# A nanobody interface with an Enterococcus bacteriocin

The nanobody covers a surface of strands and adjoining loops on its target, a bacteriocin from Enterococcus. Aromatic side chains lie there alongside threonines and charged residues.

Target sequence: MVQAEVHADTVTDSKNEIRITEQMPRSGGVILDDSGKVIGTTDPSLITDVPLESRGSVHIHRGHWTYGTHSWPVMPIGQKRAWSNFNHYDKFHYATAVVGGRRYTAYADRNMYAYATVVGDSKHTGLAYYGWW

Starting binder sequence: QVQLQESGGGLVQPGGSLRLSCAASGFTINDYLMNWVRQAPGEGREWVSSIIPGSDSTYYADSVKGRFTIARDNVKNTLYLLMDSLKSDDTAVYYCARFDQDDDFGRLIVSSWGQGTQVTVSS

Folding the sequences together gives this model.
């Protein structure tokens, strides 16, 4: 009996069902708490030892991704920087960083880093994402 | 209601040219990452080109660089793909796609597709 293949990435479009292939966007990400610890991830392999407070560096298939946060106290509200830096060696790609309601996405052609950084209120979680097509 | 409608496909000889159009309604195309994606018979979908929201920055797959041009007309709310020097390998259904950010996360997802327009390059 022929085994049916179930694709991990299916259609995320709201109303139209279109088959997603291996060339459709691939992505990953982490969610970092107030202390910079990873509290959520799309894949546990994206969590690396953080040599400082809250940084990661991951070699993925045909790419390199770094992420992190850094927080510092200032008056009247503490500040947090989140970043996502991604290079896919073969594909057009992006990186996204988020702190609270502040979000930035950078894009890059193959074999160039997309650098995304954003600064917001340190009380919010940080988010870092990467993806390609 | 968000809608994307591609047109302009057809049969052309190798070396020929076509202009594809994607009429958008229900949203402003300049606010979103707009893309062309193609699918050849029996194959998966291949990303072709993107134009960045609010910017004239454009990106192309290696297979089409120097031959294809993505363009946006904000007055007509229409995306274009100008295709030159067409080859048999360019035969595919071409889709216009809007990418959007997931509301809960910062990742980009496909939020809308058109129905596609067939391009056939006879060899």
């Amino acid at each position: 009996m022929v085994q049916a293949e179930v694709h991990a990435d299916t259609v995320t479009d709201s109303k139209n069902e279109i088959r997603i292939t291996e060339q459709m966007p691939r992505s990953g990400g982490v969610i970092l708490d107030d202390s910079g610890k990873v509290i959520g991830t799309t894949d546990p392999s994206l969590i690396t030892d953080v040599p400082l407070e809250s940084r990661g560096s991951v070699h993925i298939h045909r790419g390199h991704w770094t992420y992190g946060t850094h927080s510092w106290p200032v008056m009247p509200i503490g500040q947090k920087r989140a970043w996502s830096n991604f290079n896919h060696y073969d594909k057009f790609h992006y990186a996204t960083a988020v702190v609270g309601g502040r979000r930035y996405t950078a894009y890059a052609d193959r074999n160039m880093y997309a650098y995304a950084t954003v600064v917001g209120d340190s009380k919010h979680t940080g988010l870092a994402y990467y993806g390609w097509w | 209601q968000v809608q994307l409608q591609e047109s302009g496909g057809g049969l052309v000889q190798p070396g020929g040219s076509l202009r594809l159009s994607c009429a958008a309604s229900g949203f402003t195309i300049n606010d979103y990452l707009m893309n062309w994606v193609r699918q050849a018979p029996g194959e998966g979908r291949e990303w072709v080109s993107s134009i960045i929201p609010g910017s004239d920055s454009t990106y192309y797959a290696d297979s089409v660089k120097g031959r294809f041009t993505i363009a946006r007309d904000n007055v007509k709310n229409t995306l274009y793909l100008l295709m030159d020097s067409l080859k048999s390998d360019d035969t595919a259904v071409y889709y216009c796609a809007r990418f959007d950010q997931d509301d809960d996360f910062g990742r980009l997802i496909v939020s809308s597709w058109g129905q596609g327009t067939q391009v056939t390059v006879s060899s």

All structures and outcomes are computed, with each effect drawn from a comparison of predicted interfaces and none measured. Numbering is sequential along each chain and follows no antibody scheme. Each step makes substitutions in the parent, the best binder so far.

## CDR3 on the target's strands and loops

Step 1 introduces Q101L, and the result is a decline in predicted binding. Binder Q101 hydrogen-bonds to target R103 and T105. The variant has no reliable pose, but leucine's inability to make these bonds is a likely cause.

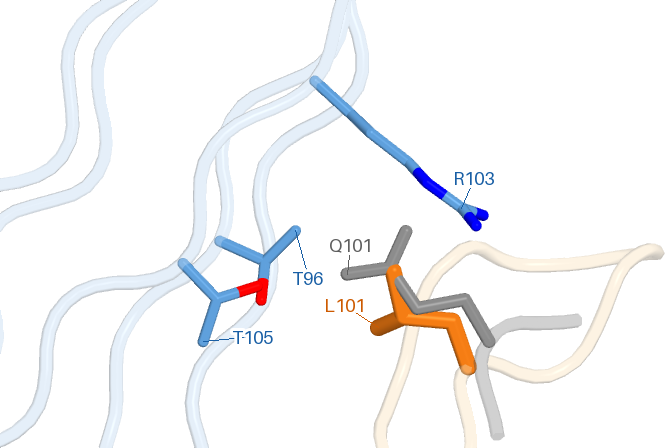
Q101L, with the old side chain gray, the new one orange, and target T96, R103 and T105 blue. Here and below, any dashes link polar atoms that lie close in one sampled model; the discussion ignores those that don't recur across predictions.

If the binder acquires F99S in step 2, the complex is predicted to be far less stable. Binder F99 rests against target P25 and W133. Serine probably leaves this nonpolar patch uncovered, although the variant cannot be placed with confidence.

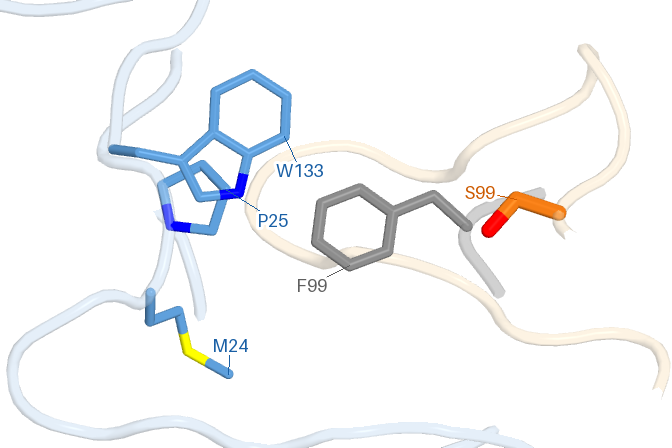
F99S with target M24, P25 and W133.

## CDR2 and its neighboring loops

Step 3 combines S50K, I52W and G106S, with a large predicted loss in complex formation. Binder S50 and I52 lie against target F92 and Y107, respectively, and the binder's G106 backbone hydrogen-bonds to target T96. Every replacement is larger, so crowding is plausible, but no dependable pose shows where.

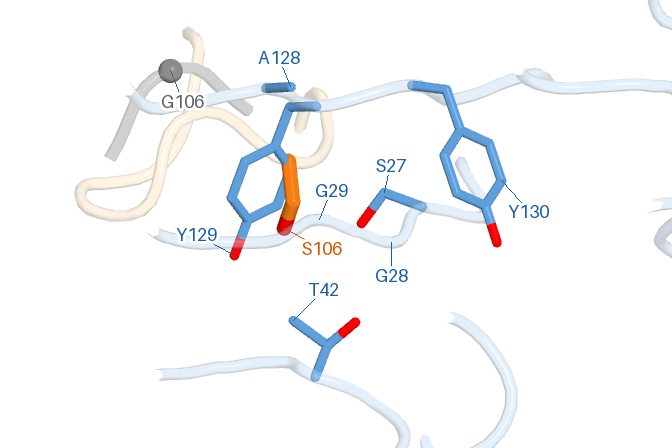
G106S laid onto the parent's pose, with target S27, G28, T42 and Y129.

Introducing P53R and D103K in step 4 weakens predicted binding. Binder P53 only grazes target Y107, as binder D103 does target R103. The variant's placement is uncertain; losing proline may loosen CDR2, or lysine may be repelled by the target arginine.

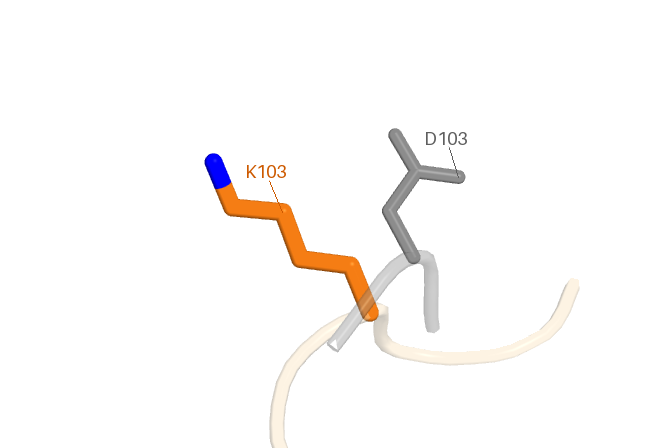
D103K, with no target residue close enough to be drawn.

With L33K and I52L in step 5, the complex is expected to be much less stable. Binder L33, in CDR1, contacts target Y107 and W133, and binder I52 shares that tyrosine. No trustworthy pose emerges. Burying a charge against these rings could be costly, though the altered branching at position 52 may also matter.

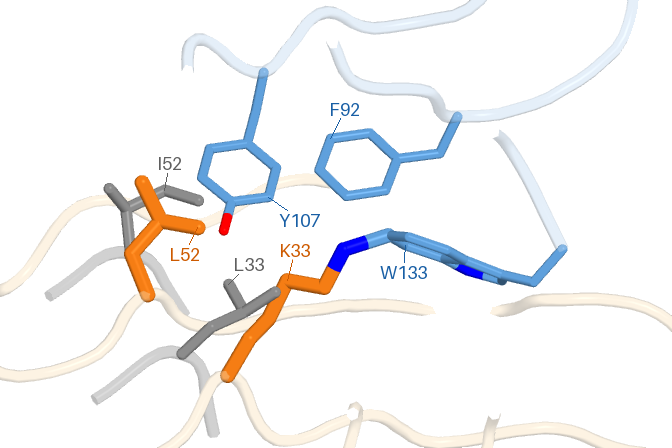
L33K and I52L with target F92, Y107 and W133.

## CDR3 and the aromatic surface

Step 6 pairs F105D with L108F, and the predicted consequence is a gain in complex formation. Binder F105 lies against target I31, L127 and Y129, whereas aspartate only brushes the tyrosine. Binder F108 retains leucine's packing with target Y94, Y107 and W133, without its backbone hydrogen bond.

The binder shifts: its Q101 gains a hydrogen bond to target T96, and its G106 backbone switches from that threonine to target Y94. Neither substitution can be credited alone, and both pass into the new parent.

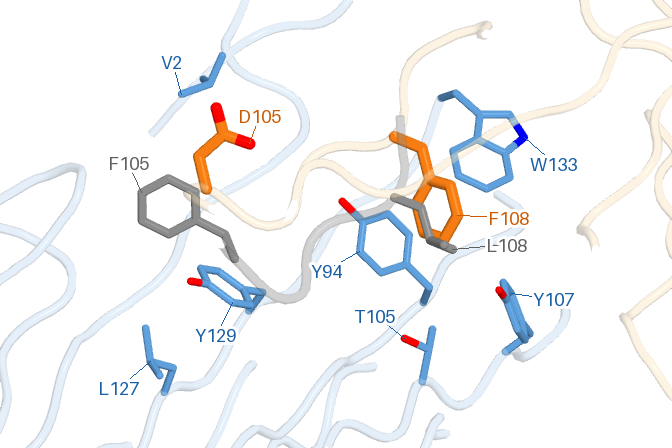
F105D and L108F with target Y94, Y107, L127, Y129 and W133.

Step 7 introduces F99V and V110Y, and predicted binding falls sharply. Binder F99 contacts target W133, while binder V110 skims target N16 and I18. The variant lacks a reliable pose. Loss of the ring at 99 would fit step 2, but the bulky tyrosine may contribute.

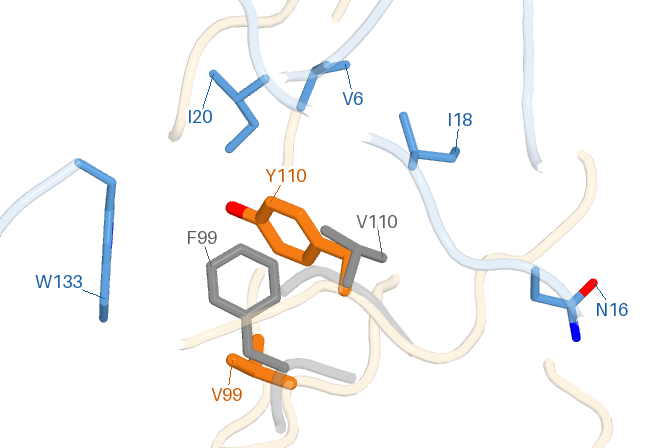
F99V and V110Y laid onto the parent's pose, with target N16, I18 and W133.

## The CDR2 face and the length of CDR3

Should the binder acquire Y59R in step 8, the modelled complex becomes far less stable. Binder Y59 spreads across target F92, Y107, A108 and D109. Arginine could in principle pair with the aspartate, yet no convincing pose results, suggesting that the ring's packing matters more.

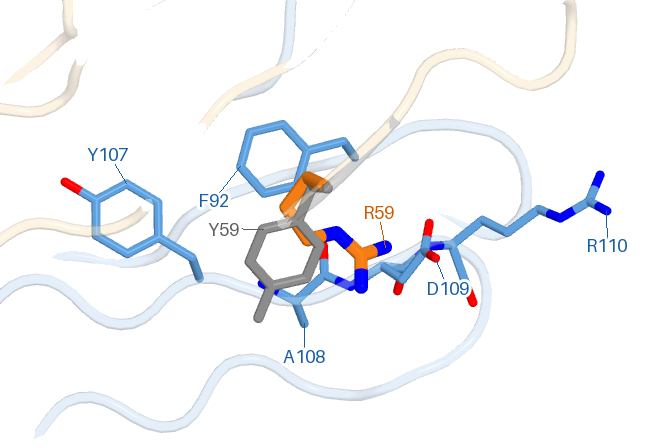
Y59R laid onto the parent's pose, with target F92, Y107, A108, D109 and R110.

For Q101T with D105L in step 9, the computed consequence is a large loss in complex formation. Binder Q101 hydrogen-bonds to target T96, R103 and T105, while binder D105 hardly meets target Y129. Threonine may be too short to maintain that network, but the pose is uncertain and leucine's share is unknown.

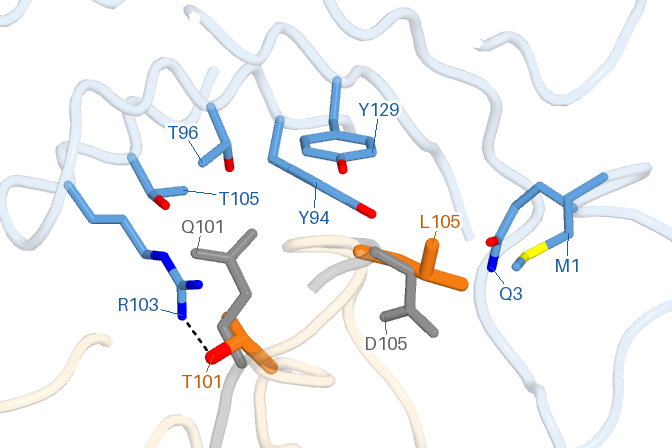
Q101T and D105L with target T96, R103, T105 and Y129.

Introducing S50Y and V110I in step 10 brings a steep decline in predicted binding. Binder S50 sits against target F92, and binder V110 has only marginal contact with target N16 and I18. Tyrosine may not fit the serine's space, though neither substitution is isolated and the variant's position is unresolved.

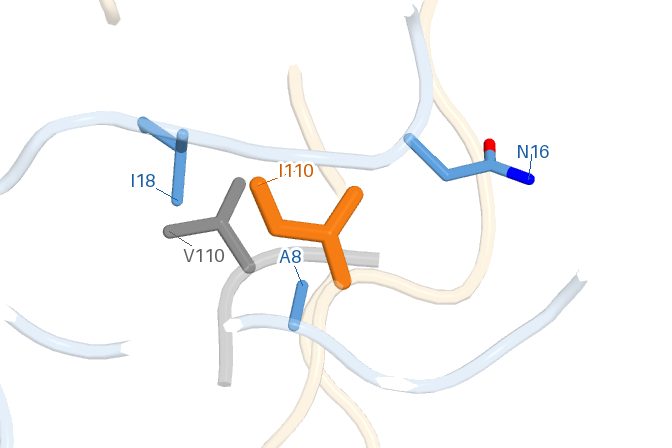
V110I with target A8, N16 and I18.

With I109R in step 11, the complex is predicted to be about as stable as before. Neither side chain holds a lasting target contact. The pose shifts, adding a backbone hydrogen bond between binder D103 and target Y129 and packing between binder R107 and target S27, but the parent is retained.

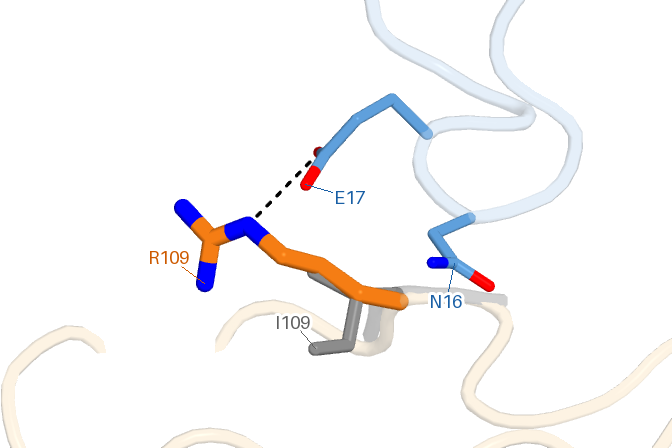
I109R with target N16 and E17.

Step 12 combines S50Y, D105Y and S112N, giving a large predicted loss in complex formation. In the parent, binder S50 meets target F92, binder D105 grazes target Y129, and binder S112 has no consistent partner. No reliable pose is found. The recurrence of S50Y from step 10 casts suspicion on bulk at 50 without proving it responsible.

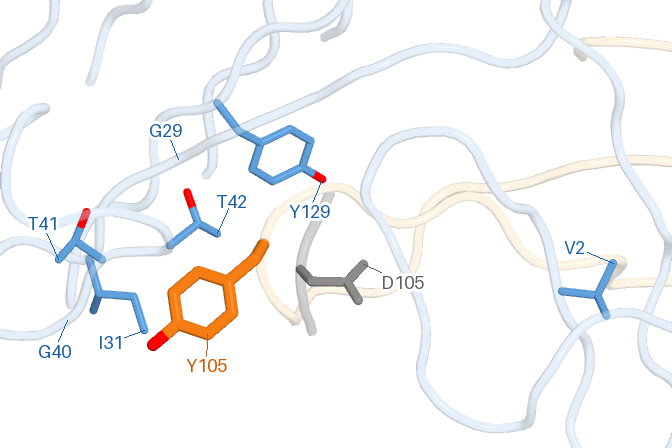
D105Y with target I31, T42 and Y129.

## CDR1 and the region around target M24 and P25

Step 13 introduces N35S, and predicted binding improves greatly. Neither asparagine nor serine at this CDR1 position steadily contacts the target, so the effect appears indirect. The pose shifts, bringing binder framework residues V37 and W47 against target M24 and binder F99 against target P25, while binder G106 loses its bond to target Y94. A smaller residue may let its hydrophobic neighbors settle onto this target loop. The variant becomes the parent.

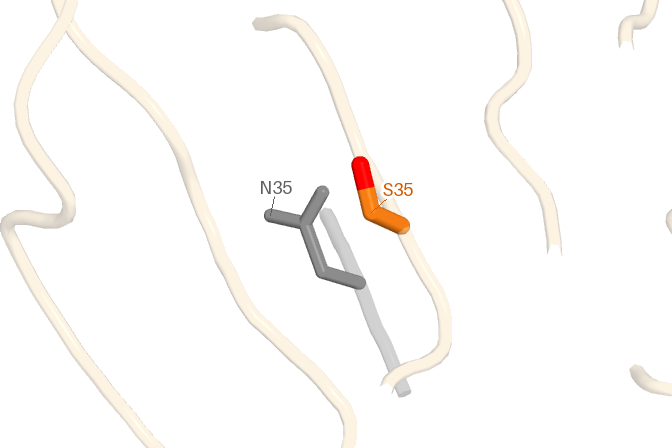
N35S, with no target residue near enough to be drawn.

If this parent acquires I109R in step 14, the predicted stability of the complex stays about the same. Isoleucine has no persistent target partner and arginine only brushes target P25, consistent with a peripheral position. The substitution is not kept.

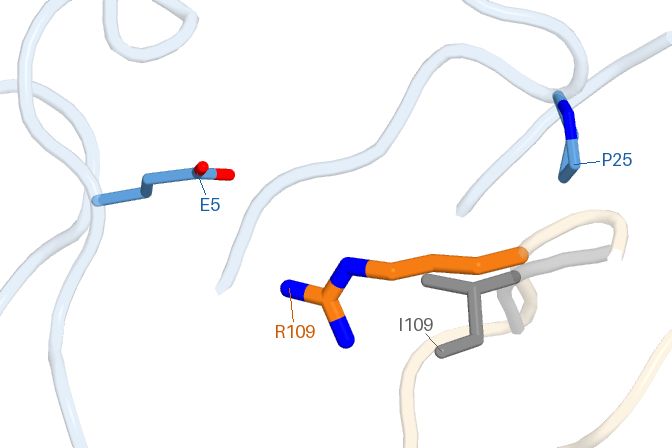
I109R with target E5 and P25.

Step 15 joins S50R, I52L and F99Y, with a large computed loss in complex formation. Binder residue 50 moves from target F92 to W133, and binder L52 contacts target F92 as well as Y107. Binder Y99 loses phenylalanine's packing against target M24, P25 and W133.

In the shifted pose, binder V37 and W47 leave target M24, and the tryptophan also leaves target F92. A new salt bridge from binder D103 to target R103 apparently cannot make up for this lost packing. No single substitution can be blamed.

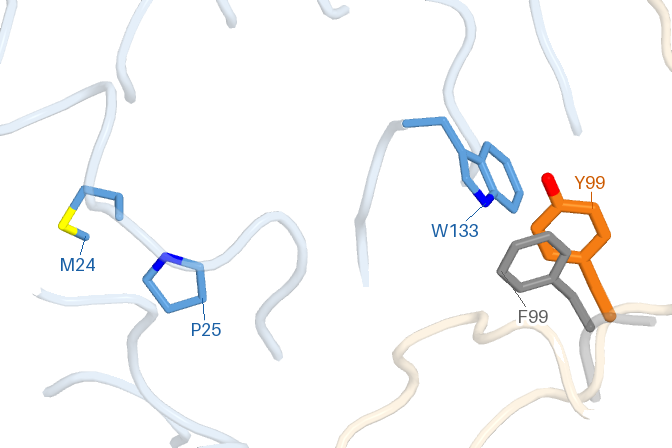
F99Y with target M24, P25 and W133.

## CDR3 positions 108 to 110

Introducing the reversion F108L in step 16 leaves predicted binding essentially unchanged, and the parent stays. Leucine gives up contact with target P25 and T105 but keeps target Y94, Y107 and W133, including the backbone hydrogen bond to Y94. An aromatic ring therefore seems unnecessary here.

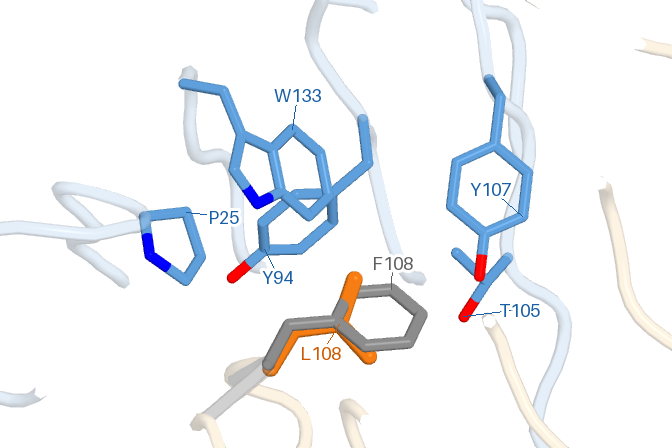
F108L with target P25, Y94, T105, Y107 and W133.

When the binder acquires F108L, I109R and V110A together in step 17, the complex is predicted to be more stable. Binder L108 keeps phenylalanine's partners except target T105. Binder R109 now grazes target P25, and binder A110, like valine, only skims target M24. Elsewhere, binder Y59 and D105 lose packing with target Y107 and Y129, respectively.

These contacts do not explain the gain. F108L and I109R are each neutral alone, which points to V110A or to the combination. All three are carried forward.

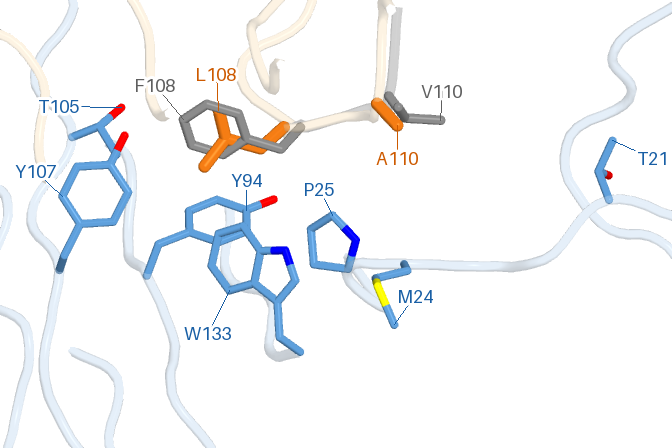
F108L and V110A with target M24, P25, Y94, Y107 and W133.

Step 18 makes A110L, with no appreciable difference in predicted complex formation. Both side chains touch target M24 only lightly, and the parent is kept. Tolerance of leucine argues against small size at 110 as the explanation for step 17.

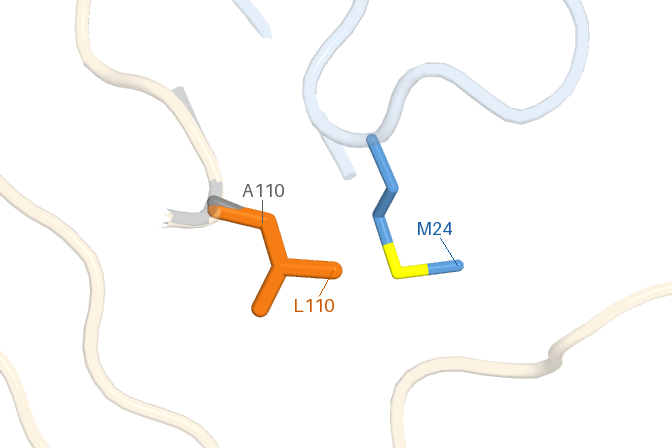
A110L with target M24.

## The complete interface

The best design comes from step 17 and differs from the start by N35S, F105D, I109R and V110A. Its predicted binding is far better than that of the starting nanobody, and its interface is modelled with confidence.

Final binder sequence: QVQLQESGGGLVQPGGSLRLSCAASGFTINDYLMSWVRQAPGEGREWVSSIIPGSDSTYYADSVKGRFTIARDNVKNTLYLLMDSLKSDDTAVYYCARFDQDDDDGRLRASSWGQGTQVTVSS

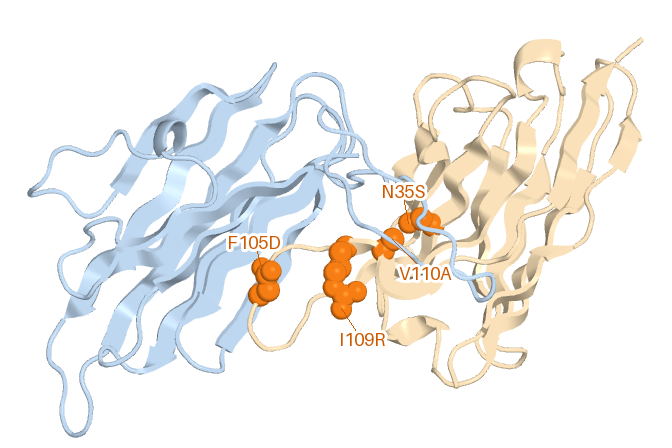
The final complex, with the target pale blue, the binder pale orange and side chains that differ from the start as orange spheres.

The predictions favor nonpolar coverage of target M24, P25, F92, Y94, Y107 and W133, supplied by binder L33, V37, W47, I52, Y59, F99 and L108. Single substitutions support aromatic rings at binder positions 59 and 99, while 108 accepts leucine or phenylalanine. Serine is preferred to asparagine at 35, apparently for its effect on neighboring packing.

Among polar contacts, the predictions favor glutamine at binder position 101, where it hydrogen-bonds to target T96, R103 and T105. Binder D62 and K65 form modelled salt bridges with target R110 and D109, respectively, though their importance is untested. Binder positions 109 and 110 allow some variety.

The predictions disfavor serine at binder position 99, arginine at 59 and leucine at 101. Bulky residues at 50 and lysine at 33 also appear best avoided, although that evidence comes only from combined substitutions.